# Designing a minibinder against PilT

The target is the twitching motility protein PilT from Cytophagia, or possibly one domain of it. Its mostly helical site mixes aromatic and aliphatic side chains with polar and charged ones. A binder must cover the hydrophobic surface without stranding polar groups that lose their water.

Target sequence: MLPILVDSSVWIAFINNQESRETTLLTDLLTEENTICTCPLIFQEVLDGIADNRDFERIKKNLETFDLLYAEPFTAAIEAANIYRLLRKNGVPMRKSNDCLIAYYAIFNNAYVLQKDGSFEQIAKYFPLKLL

Starting 94-residue binder: SMEEYKKEFFEVMKLLKEYMEKEKFSPSEKRDLIRFALIVFDYQLENVYDRIIKAFKKYREYRDRRGGGRDRDRDRDRDRAFEYLREFDRDRDR

A model of the two together, with the target as the first chain:
């Protein structure tokens, strides 16, 4: 089974107890089979929002249970920039360039992305990005 | 170790799945319990699965007494339930 990279937008919604297709699927993934993975940027984005020190330590440790996707850092940065630049050339506005980096991690590691925002759908039109 | 942490974490998640199936949880209830578990799971606690179930019931009790869940109130109720989890007598649960 291919790994599933859960974007920070879904993690944050889940931690905030928001109901959606994505948070319902994440609930099932957490209890069915451990195919969930993460990457450094997603890890940081989730943790950035946690002010309480005890919550920070527990959520950090619990997120560390998921496999960390690998990419060589400078290659990942360059290839993410190439994704961003191609989207700009085609008139596709990207709200966050960080989504291109997350997309590269998923493409390079042949992972699906579980996400709530439309940026990844735009990337998938031009690159072999798999979405749940 | 992190390996032991991972094993216990996923074992607890599997047990929670069985519990929710037995108790016929709705999708909203499943999300609530798994979210609670993700936030409060602590490998250092003995009998952590049983503690999570008991603490979750207390958390819902506190929440229901106030008549609803604003985000700030949920954090407070979770913290109260966490304190209940820490006070739980490990010997009584064996």
């Amino acid at each position: 089974m291919l790994p599933i990279l859960v974007d920070s937008s879904v993690w944050i919604a889940f931690i905030n107890n928001q109901e959606s297709r994505e948070t319902t699927l994440l609930t099932d993934l957490l209890t069915e089979e451990n195919t969930i993975c993460t990457c450094p940027l997603i890890f940081q984005e989730v943790l950035d929002g946690i002010a309480d020190n005890r919550d920070f330590e527990r959520i950090k440790k619990n997120l560390e249970t998921f496999d960390l996707l690998y990419a060589e850092p400078f290659t990942a940065a360059i290839e993410a920039a190439n994704i961003y630049r191609l989207l700009r050339k085609n008139g596709v506005p990207m709200r966050k360039s960080n989504d291109c980096l997350i997309a590269y991690y998923a493409i390079f590691n042949n992972a699906y992305v579980l996400q709530k925002d439309g940026s990844f759908e735009q990337i998938a039109k031009y690159f072999p990005l798999k979405l749940l | 170790s992190m390996e032991e942490y991972k094993k216990e974490f996923f074992e607890v998640m599997k047990l929670l799945k069985e519990y929710m199936e037995k108790e016929k949880f709705s999708p909203s209830e499943k999300r609530d319990l798994i979210r609670f578990a993700l936030i409060v799971f602590d490998y250092q606690l003995e009998n952590v699965y049983d503690r999570i179930i008991k603490a979750f019931k207390k958390y819902r009790e506190y929440r229901d007494r106030r008549g609803g869940g604003r985000d700030r109130d949920r954090d407070r109720d979770r913290d109260r339930a966490f304190e209940y989890l820490r006070e739980f007598d490990r010997d009584r649960d064996r």

All structures and outcomes here come from computer prediction, with no experiment behind them. Each step is compared with the baseline, the best design so far.

## Step 1: Phe9Tyr + Lys30Leu

What if binder helix 1 gains a hydroxyl and helix 2 loses a charge?

Result: The pair is predicted to impair binding. Tyr9 adds target Phe66 to its contacts and Leu30 settles against target Thr27, but binder Arg31 loses its hydrogen bond to target Asn17, which may outweigh the extra packing.

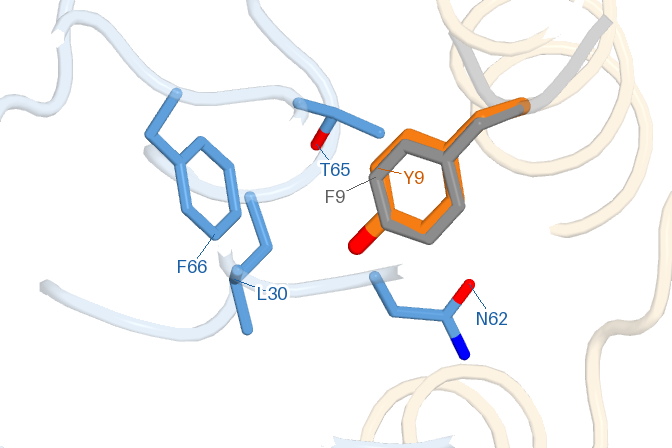
Phe9Tyr beside target Asn62, Thr65 and Phe66, with the old side chain gray, the new one orange and the target's residues blue. The close-ups each come from a single predicted structure, whose polar contacts are dashed; a bond that most other predictions lack is treated as absent in the text.

## Step 2: Phe9Gln + Ile34Ser + Arg35Leu + Arg74His

Can polar groups replace two hydrophobic contacts while two arginines go?

Result: A large loss is predicted. Gln9 gives up target Asn62. On helix 2, Ser34 abandons target Thr27, Leu30 and Thr31, while Leu35 cannot donate arginine's hydrogen bond to the target Ile15 backbone. Any of these could contribute; loop position 74 makes no lasting contact.

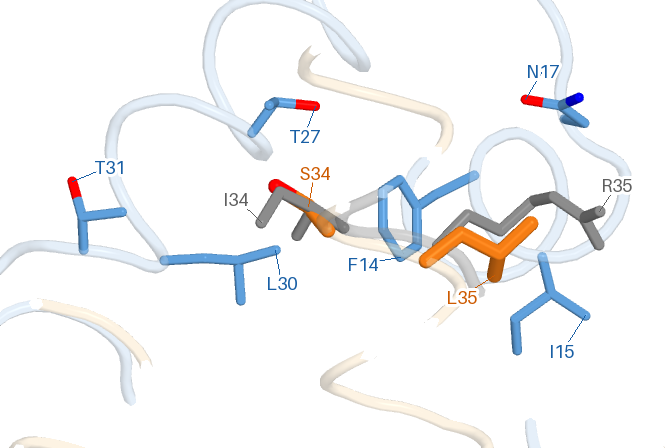
Arg35Leu and Ile34Ser with target Phe14, Ile15, Asn17, Thr27, Leu30 and Thr31.

## Step 3: Lys17Asp + Phe82Gln

How do a charge reversal on helix 1 and an amide on helix 4 fare?

Result: They are predicted to be neutral, and the baseline stays. Asp17 meets target Thr31 as lysine did, suggesting that charge matters little there. Gln82 only grazes target Asp55, replacing a ring without stable contacts.

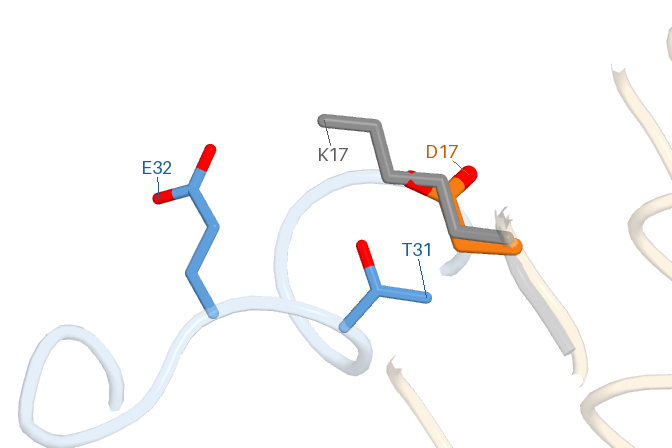
Lys17Asp near target Thr31 and Glu32.

## Step 4: Leu38Phe + Ala81Leu

What does extra hydrophobic bulk on helices 2 and 4 do?

Result: This is a predicted gain and becomes the baseline. Leu38 lay against target Trp11 and Phe14; Phe38 also packs against target Asn62, Leu63 and Phe66, plausibly filling an aromatic pocket better. Leu81 stays off the target, yet its helix gains contacts with target Asp52, Arg54 and Asp55, so either substitution may contribute.

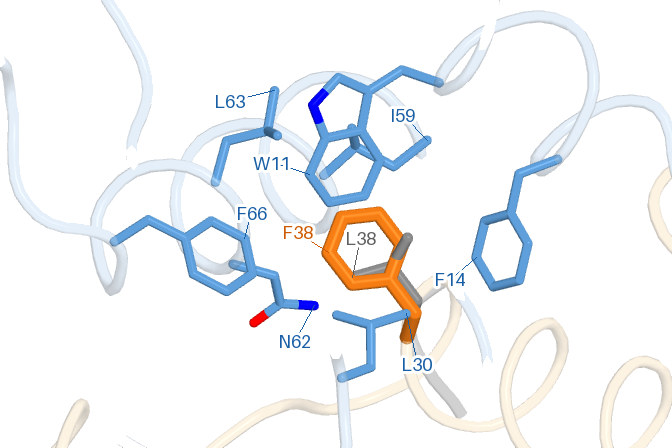
Leu38Phe among target Trp11, Phe14, Asn62, Leu63 and Phe66.

## Step 5: Tyr5Phe + Phe9Trp + Lys17Glu + Arg31Pro

What follows from reshaping helix 1 and putting proline in helix 2?

Result: The set is predicted to be severely damaging. Phe5 lacks the hydroxyl that bonded to target Asn62, Trp9 shifts to target Leu30, and Glu17 hardly reaches target Thr31. Pro31 forfeits arginine's contacts with target Phe14 and Asn17 through Glu19, and may distort its helix.

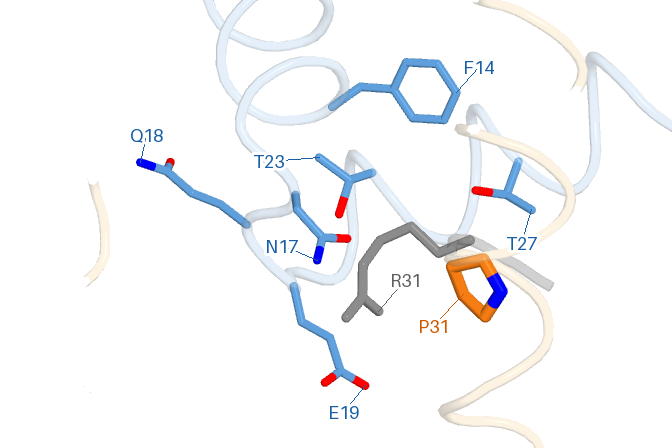
Arg31Pro with target Phe14, Asn17, Gln18, Glu19 and Thr27.

## Step 6: Tyr5Thr + Met13Gln + Lys30Gln + Ile34Ser

Do neutral polar side chains suit helices 1 and 2?

Result: They are predicted to destabilize the complex. Thr5 loses tyrosine's hold on target Lys61 and Asn62, and Ser34 trades isoleucine's contacts for target Phe14. Gln13 rests on target Leu30 and Thr31, apparently without compensating, while Gln30 stays peripheral.

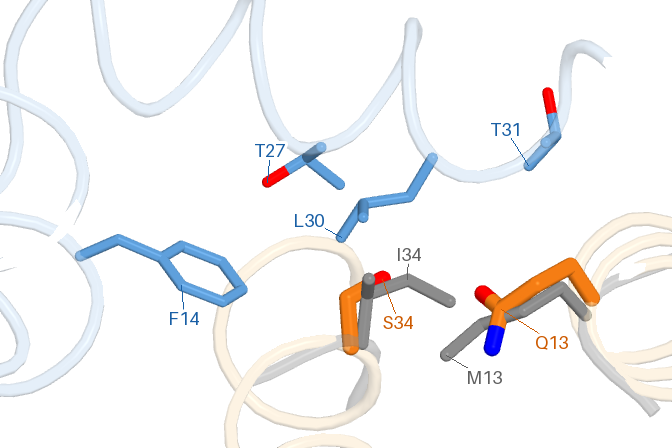
Ile34Ser and Met13Gln near target Phe14, Thr27, Leu30 and Thr31.

## Step 7: Met13Ser + Arg35Thr

Can short hydroxyl side chains stand in for long ones?

Result: The predicted loss is large. Position 13 remains marginal. Thr35 bonds to the backbone of target Phe14 instead of Ile15, and binder Arg31 loses target Phe14 and Asn17. The shorter side chain may disturb this edge of the interface.

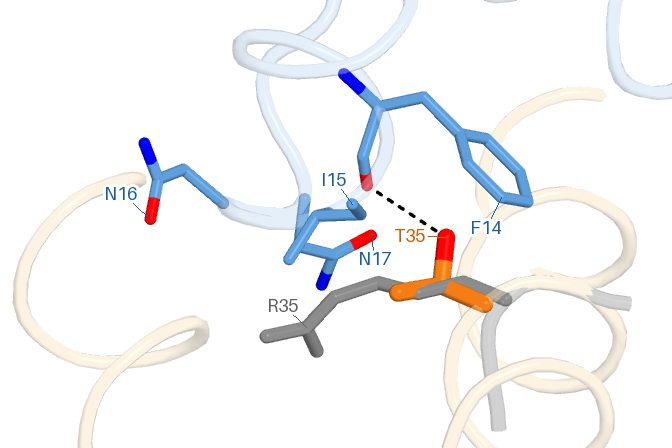
Arg35Thr beside target Phe14, Ile15, Asn16 and Asn17.

## Step 8: Arg35Trp + Leu85Trp

What happens with tryptophan on helices 2 and 4?

Result: Both together are predicted to be tolerated, leaving the baseline unchanged. Trp35 preserves arginine's packing and its bond to the target Ile15 backbone, so positive charge seems dispensable. Trp85 loses leucine's faint contacts with target Asp55 and Arg58.

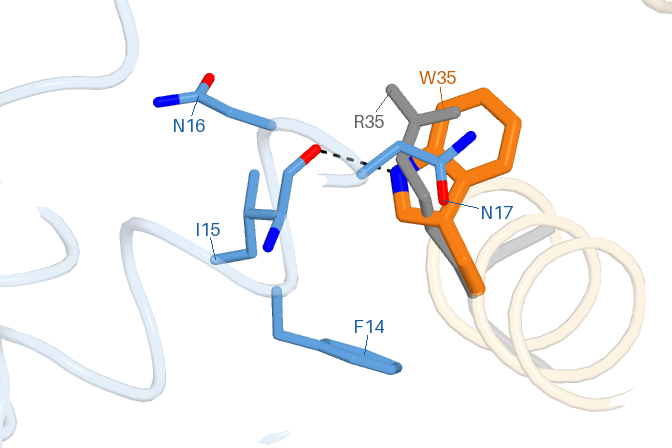
Arg35Trp beside target Phe14, Ile15, Asn16 and Asn17.

## Step 9: Ile34Asn + Phe82Val + Arg86Asp + Asp89Glu

How does an amide at 34 combine with a more acidic helix 4?

Result: The combination is predicted to be strongly deleterious. Asn34 leaves target Leu30 and Thr31, and Val82 leaves target Ile15 and Asp55. Asp86 exchanges salt bridges to target Asp52 and Asp55 for one to Arg54, while Glu89 retains only target Arg58. Packing and charge pairing probably both suffer.

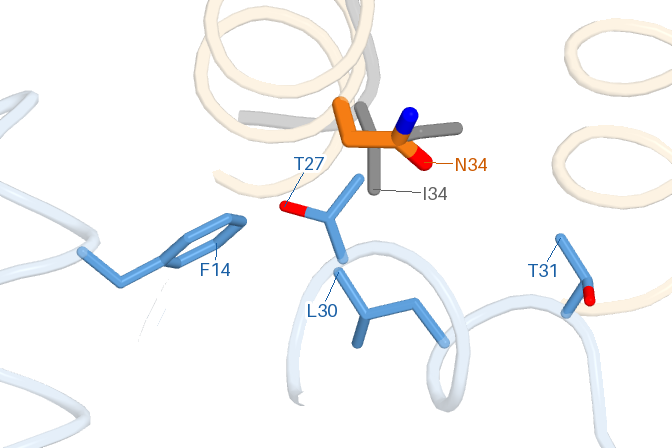
Ile34Asn with target Phe14, Thr27, Leu30 and Thr31.

## Step 10: Lys6Phe + Arg31His + Ile39Met + Phe41Tyr

What if rings replace two basic residues, alongside changes around the end of helix 2?

Result: Binding is predicted to be greatly impaired. Phe6 cannot form lysine's salt bridge with target Asp67, His31 bonds to target Thr23 instead of Asn17, and loop residue Tyr41 nearly releases target Asn62. Met39's new packing on target Ile15 and Ile59 apparently cannot offset this.

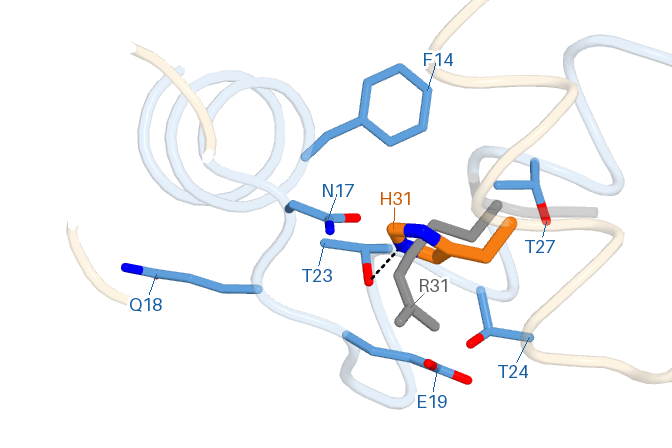
Arg31His with target Phe14, Asn17, Glu19, Thr23 and Thr27.

## Step 11: Arg35Lys + Arg78Gln + Leu85Ala + Asp89Glu

How do two charge-preserving swaps fare with two smaller side chains?

Result: A loss is predicted. Lys35 keeps the bond to the target Ile15 backbone, so that bond alone is no guarantee. Loop residue Gln78 reaches target Asn17, but binder Arg31 loses its bond there. Ala85 makes no contact, and Glu89 drops target Arg54, another possible cost.

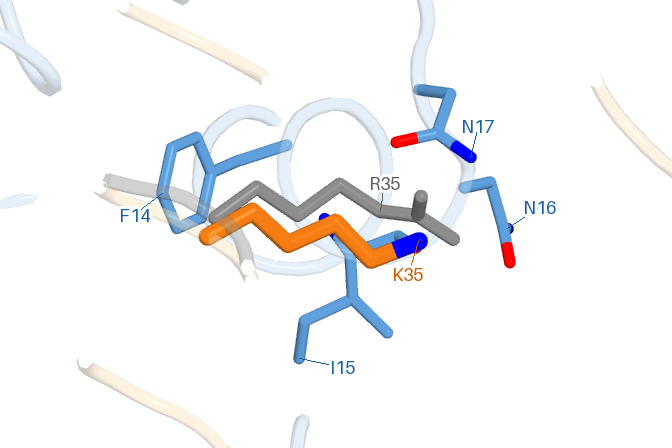
Arg35Lys beside target Phe14, Ile15, Asn16 and Asn17.

## Step 12: Arg31Ile + Phe38Met + Ile39Lys + Phe82Tyr

Can a flexible chain replace the ring at 38 as other positions change polarity?

Result: These substitutions are predicted to be damaging. Met38 misses target Trp11, Leu63 and Phe66, probably underfilling the pocket. Ile31 cannot bond to target Asn17, and Lys39 makes only glancing contacts. Tyr82 moves to target Arg54, and binder Arg86 loses its salt bridges.

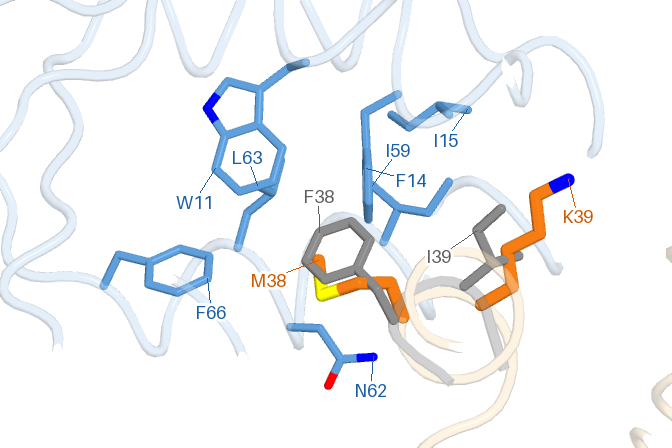
Phe38Met and Ile39Lys with target Trp11, Phe14, Ile15, Leu63 and Phe66.

## Step 13: Tyr43Gly + Leu45Phe + Tyr62Phe + Phe88Tyr

Do binder positions without lasting target contacts matter?

Result: The set is predicted to be beneficial and becomes the baseline. Gly43 and Phe45 in a loop and Phe62 on helix 3 remain off the target, while Tyr88 on helix 4 just brushes target Arg58. The contacts do not explain the gain; an effect on the binder's fold is possible.

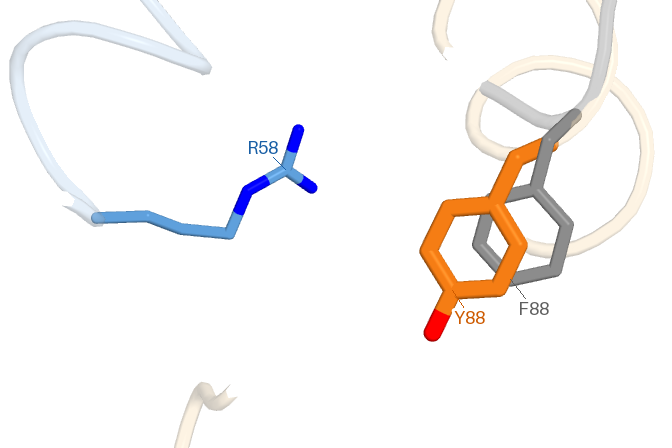
Phe88Tyr near target Arg58.

## Step 14: Ile34Phe + Ile39Val

What if helix 2 grows at one position and shrinks at another?

Result: The complex is predicted to be strongly destabilized. Phe34 keeps isoleucine's partners and Val39 still meets target Ile59. However, binder Phe10 leaves target Thr65 and binder Arg31 loses target Asn17 and Gln18, so the ring may be crowding its surroundings.

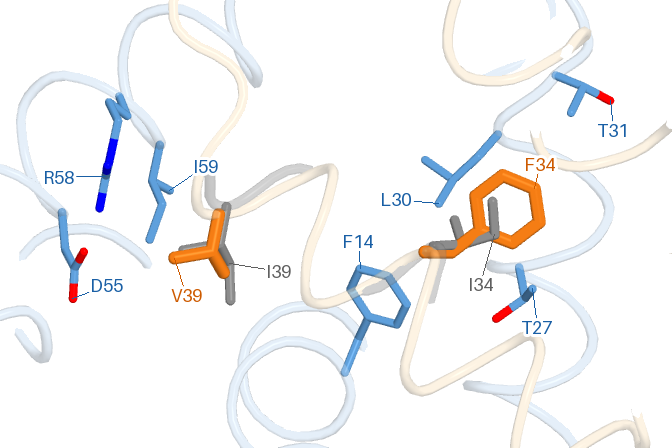
Ile34Phe and Ile39Val with target Thr27, Leu30, Thr31, Arg58 and Ile59.

## Step 15: Lys6Leu + Met13His + Gln44Tyr + Tyr88Trp

How does leucine at 6 fare alongside three new rings?

Result: A large predicted loss follows. Leu6 gives up the salt bridge to target Asp67, and binder Met2, Tyr5 and Phe10 each shed a contact, suggesting a looser helix 1. Loop residue Tyr44 gains target Lys61, while His13 and Trp88 keep their predecessors' partners.

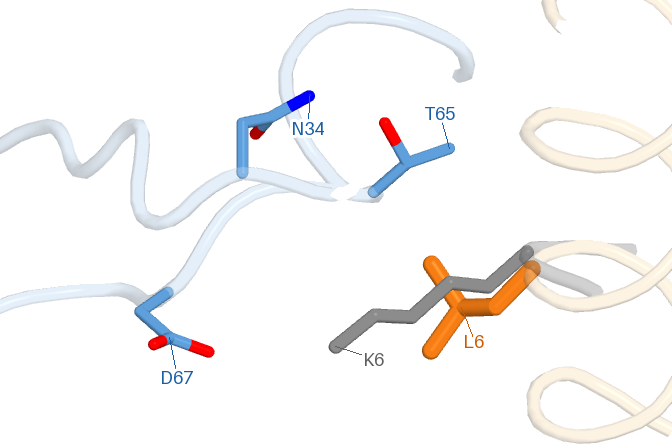
Lys6Leu near target Asn34, Thr65 and Asp67.

## Step 16: Asp32Ser + Phe38Leu + Ile39Val + Val40Met

What does restoring leucine at 38 do amid other helix 2 changes?

Result: The combination is predicted to be deleterious. Leu38 loses the ring's packing against target Asn62, Leu63 and Phe66. Ser32 bonds to target Asn17, and both Val39's backbone and Met40 engage target Arg58, apparently without making up for it.

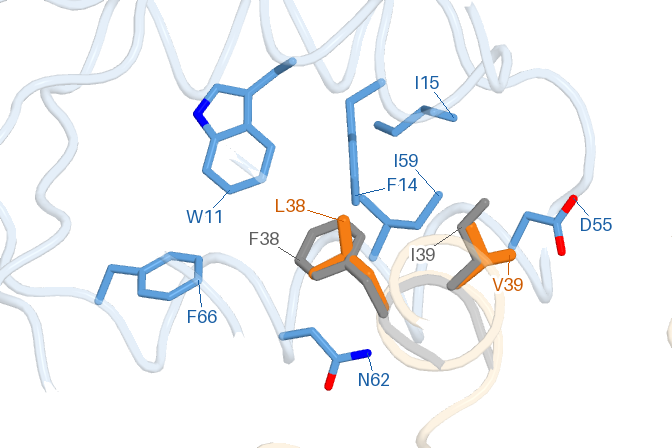
Phe38Leu and Ile39Val with target Trp11, Phe14, Ile59, Asn62 and Phe66.

## The final design

The best design comes from step 13 and carries Leu38Phe + Tyr43Gly + Leu45Phe + Tyr62Phe + Ala81Leu + Phe88Tyr. It is predicted to improve binding over the start, with a confidently modelled interface.

Final sequence: SMEEYKKEFFEVMKLLKEYMEKEKFSPSEKRDLIRFAFIVFDGQFENVYDRIIKAFKKYREFRDRRGGGRDRDRDRDRDRLFEYLREYDRDRDR

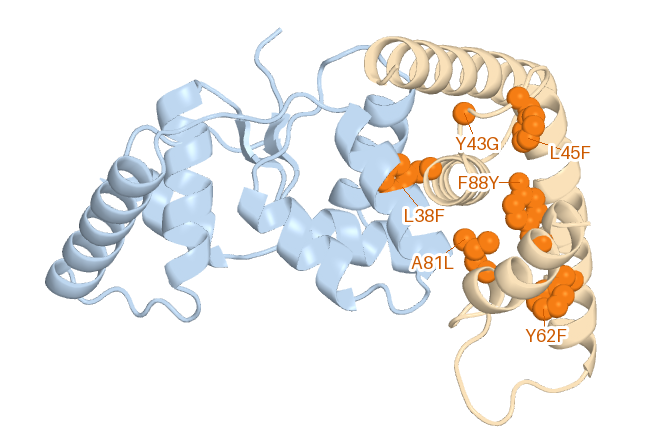
The final complex, with the target pale blue, the binder pale orange and side chains that differ from the start as orange spheres.

## What this target wants

Because substitutions came in groups, single-position preferences are inferences. On binder helix 2, the predictions favor Phe38 among target Trp11, Phe14, Leu63 and Phe66, and a medium-sized hydrophobe, Ile34, against target Thr27, Leu30 and Thr31. They also favor Arg31 bonding to target Asn17, and arginine or tryptophan at 35 bonding to the target Ile15 backbone.

On helix 1, they favor Tyr5 and Phe9 against target Asn62 and Thr65, with Lys6 paired to target Asp67. On helix 4, they favor Arg86 facing target Asp52 and Asp55, and Asp89 facing target Arg54 and Arg58.

The predictions argue against polar or aromatic residues at 34, aliphatic ones at 38, short ones at 35, and uncharged replacements at 6 or 31.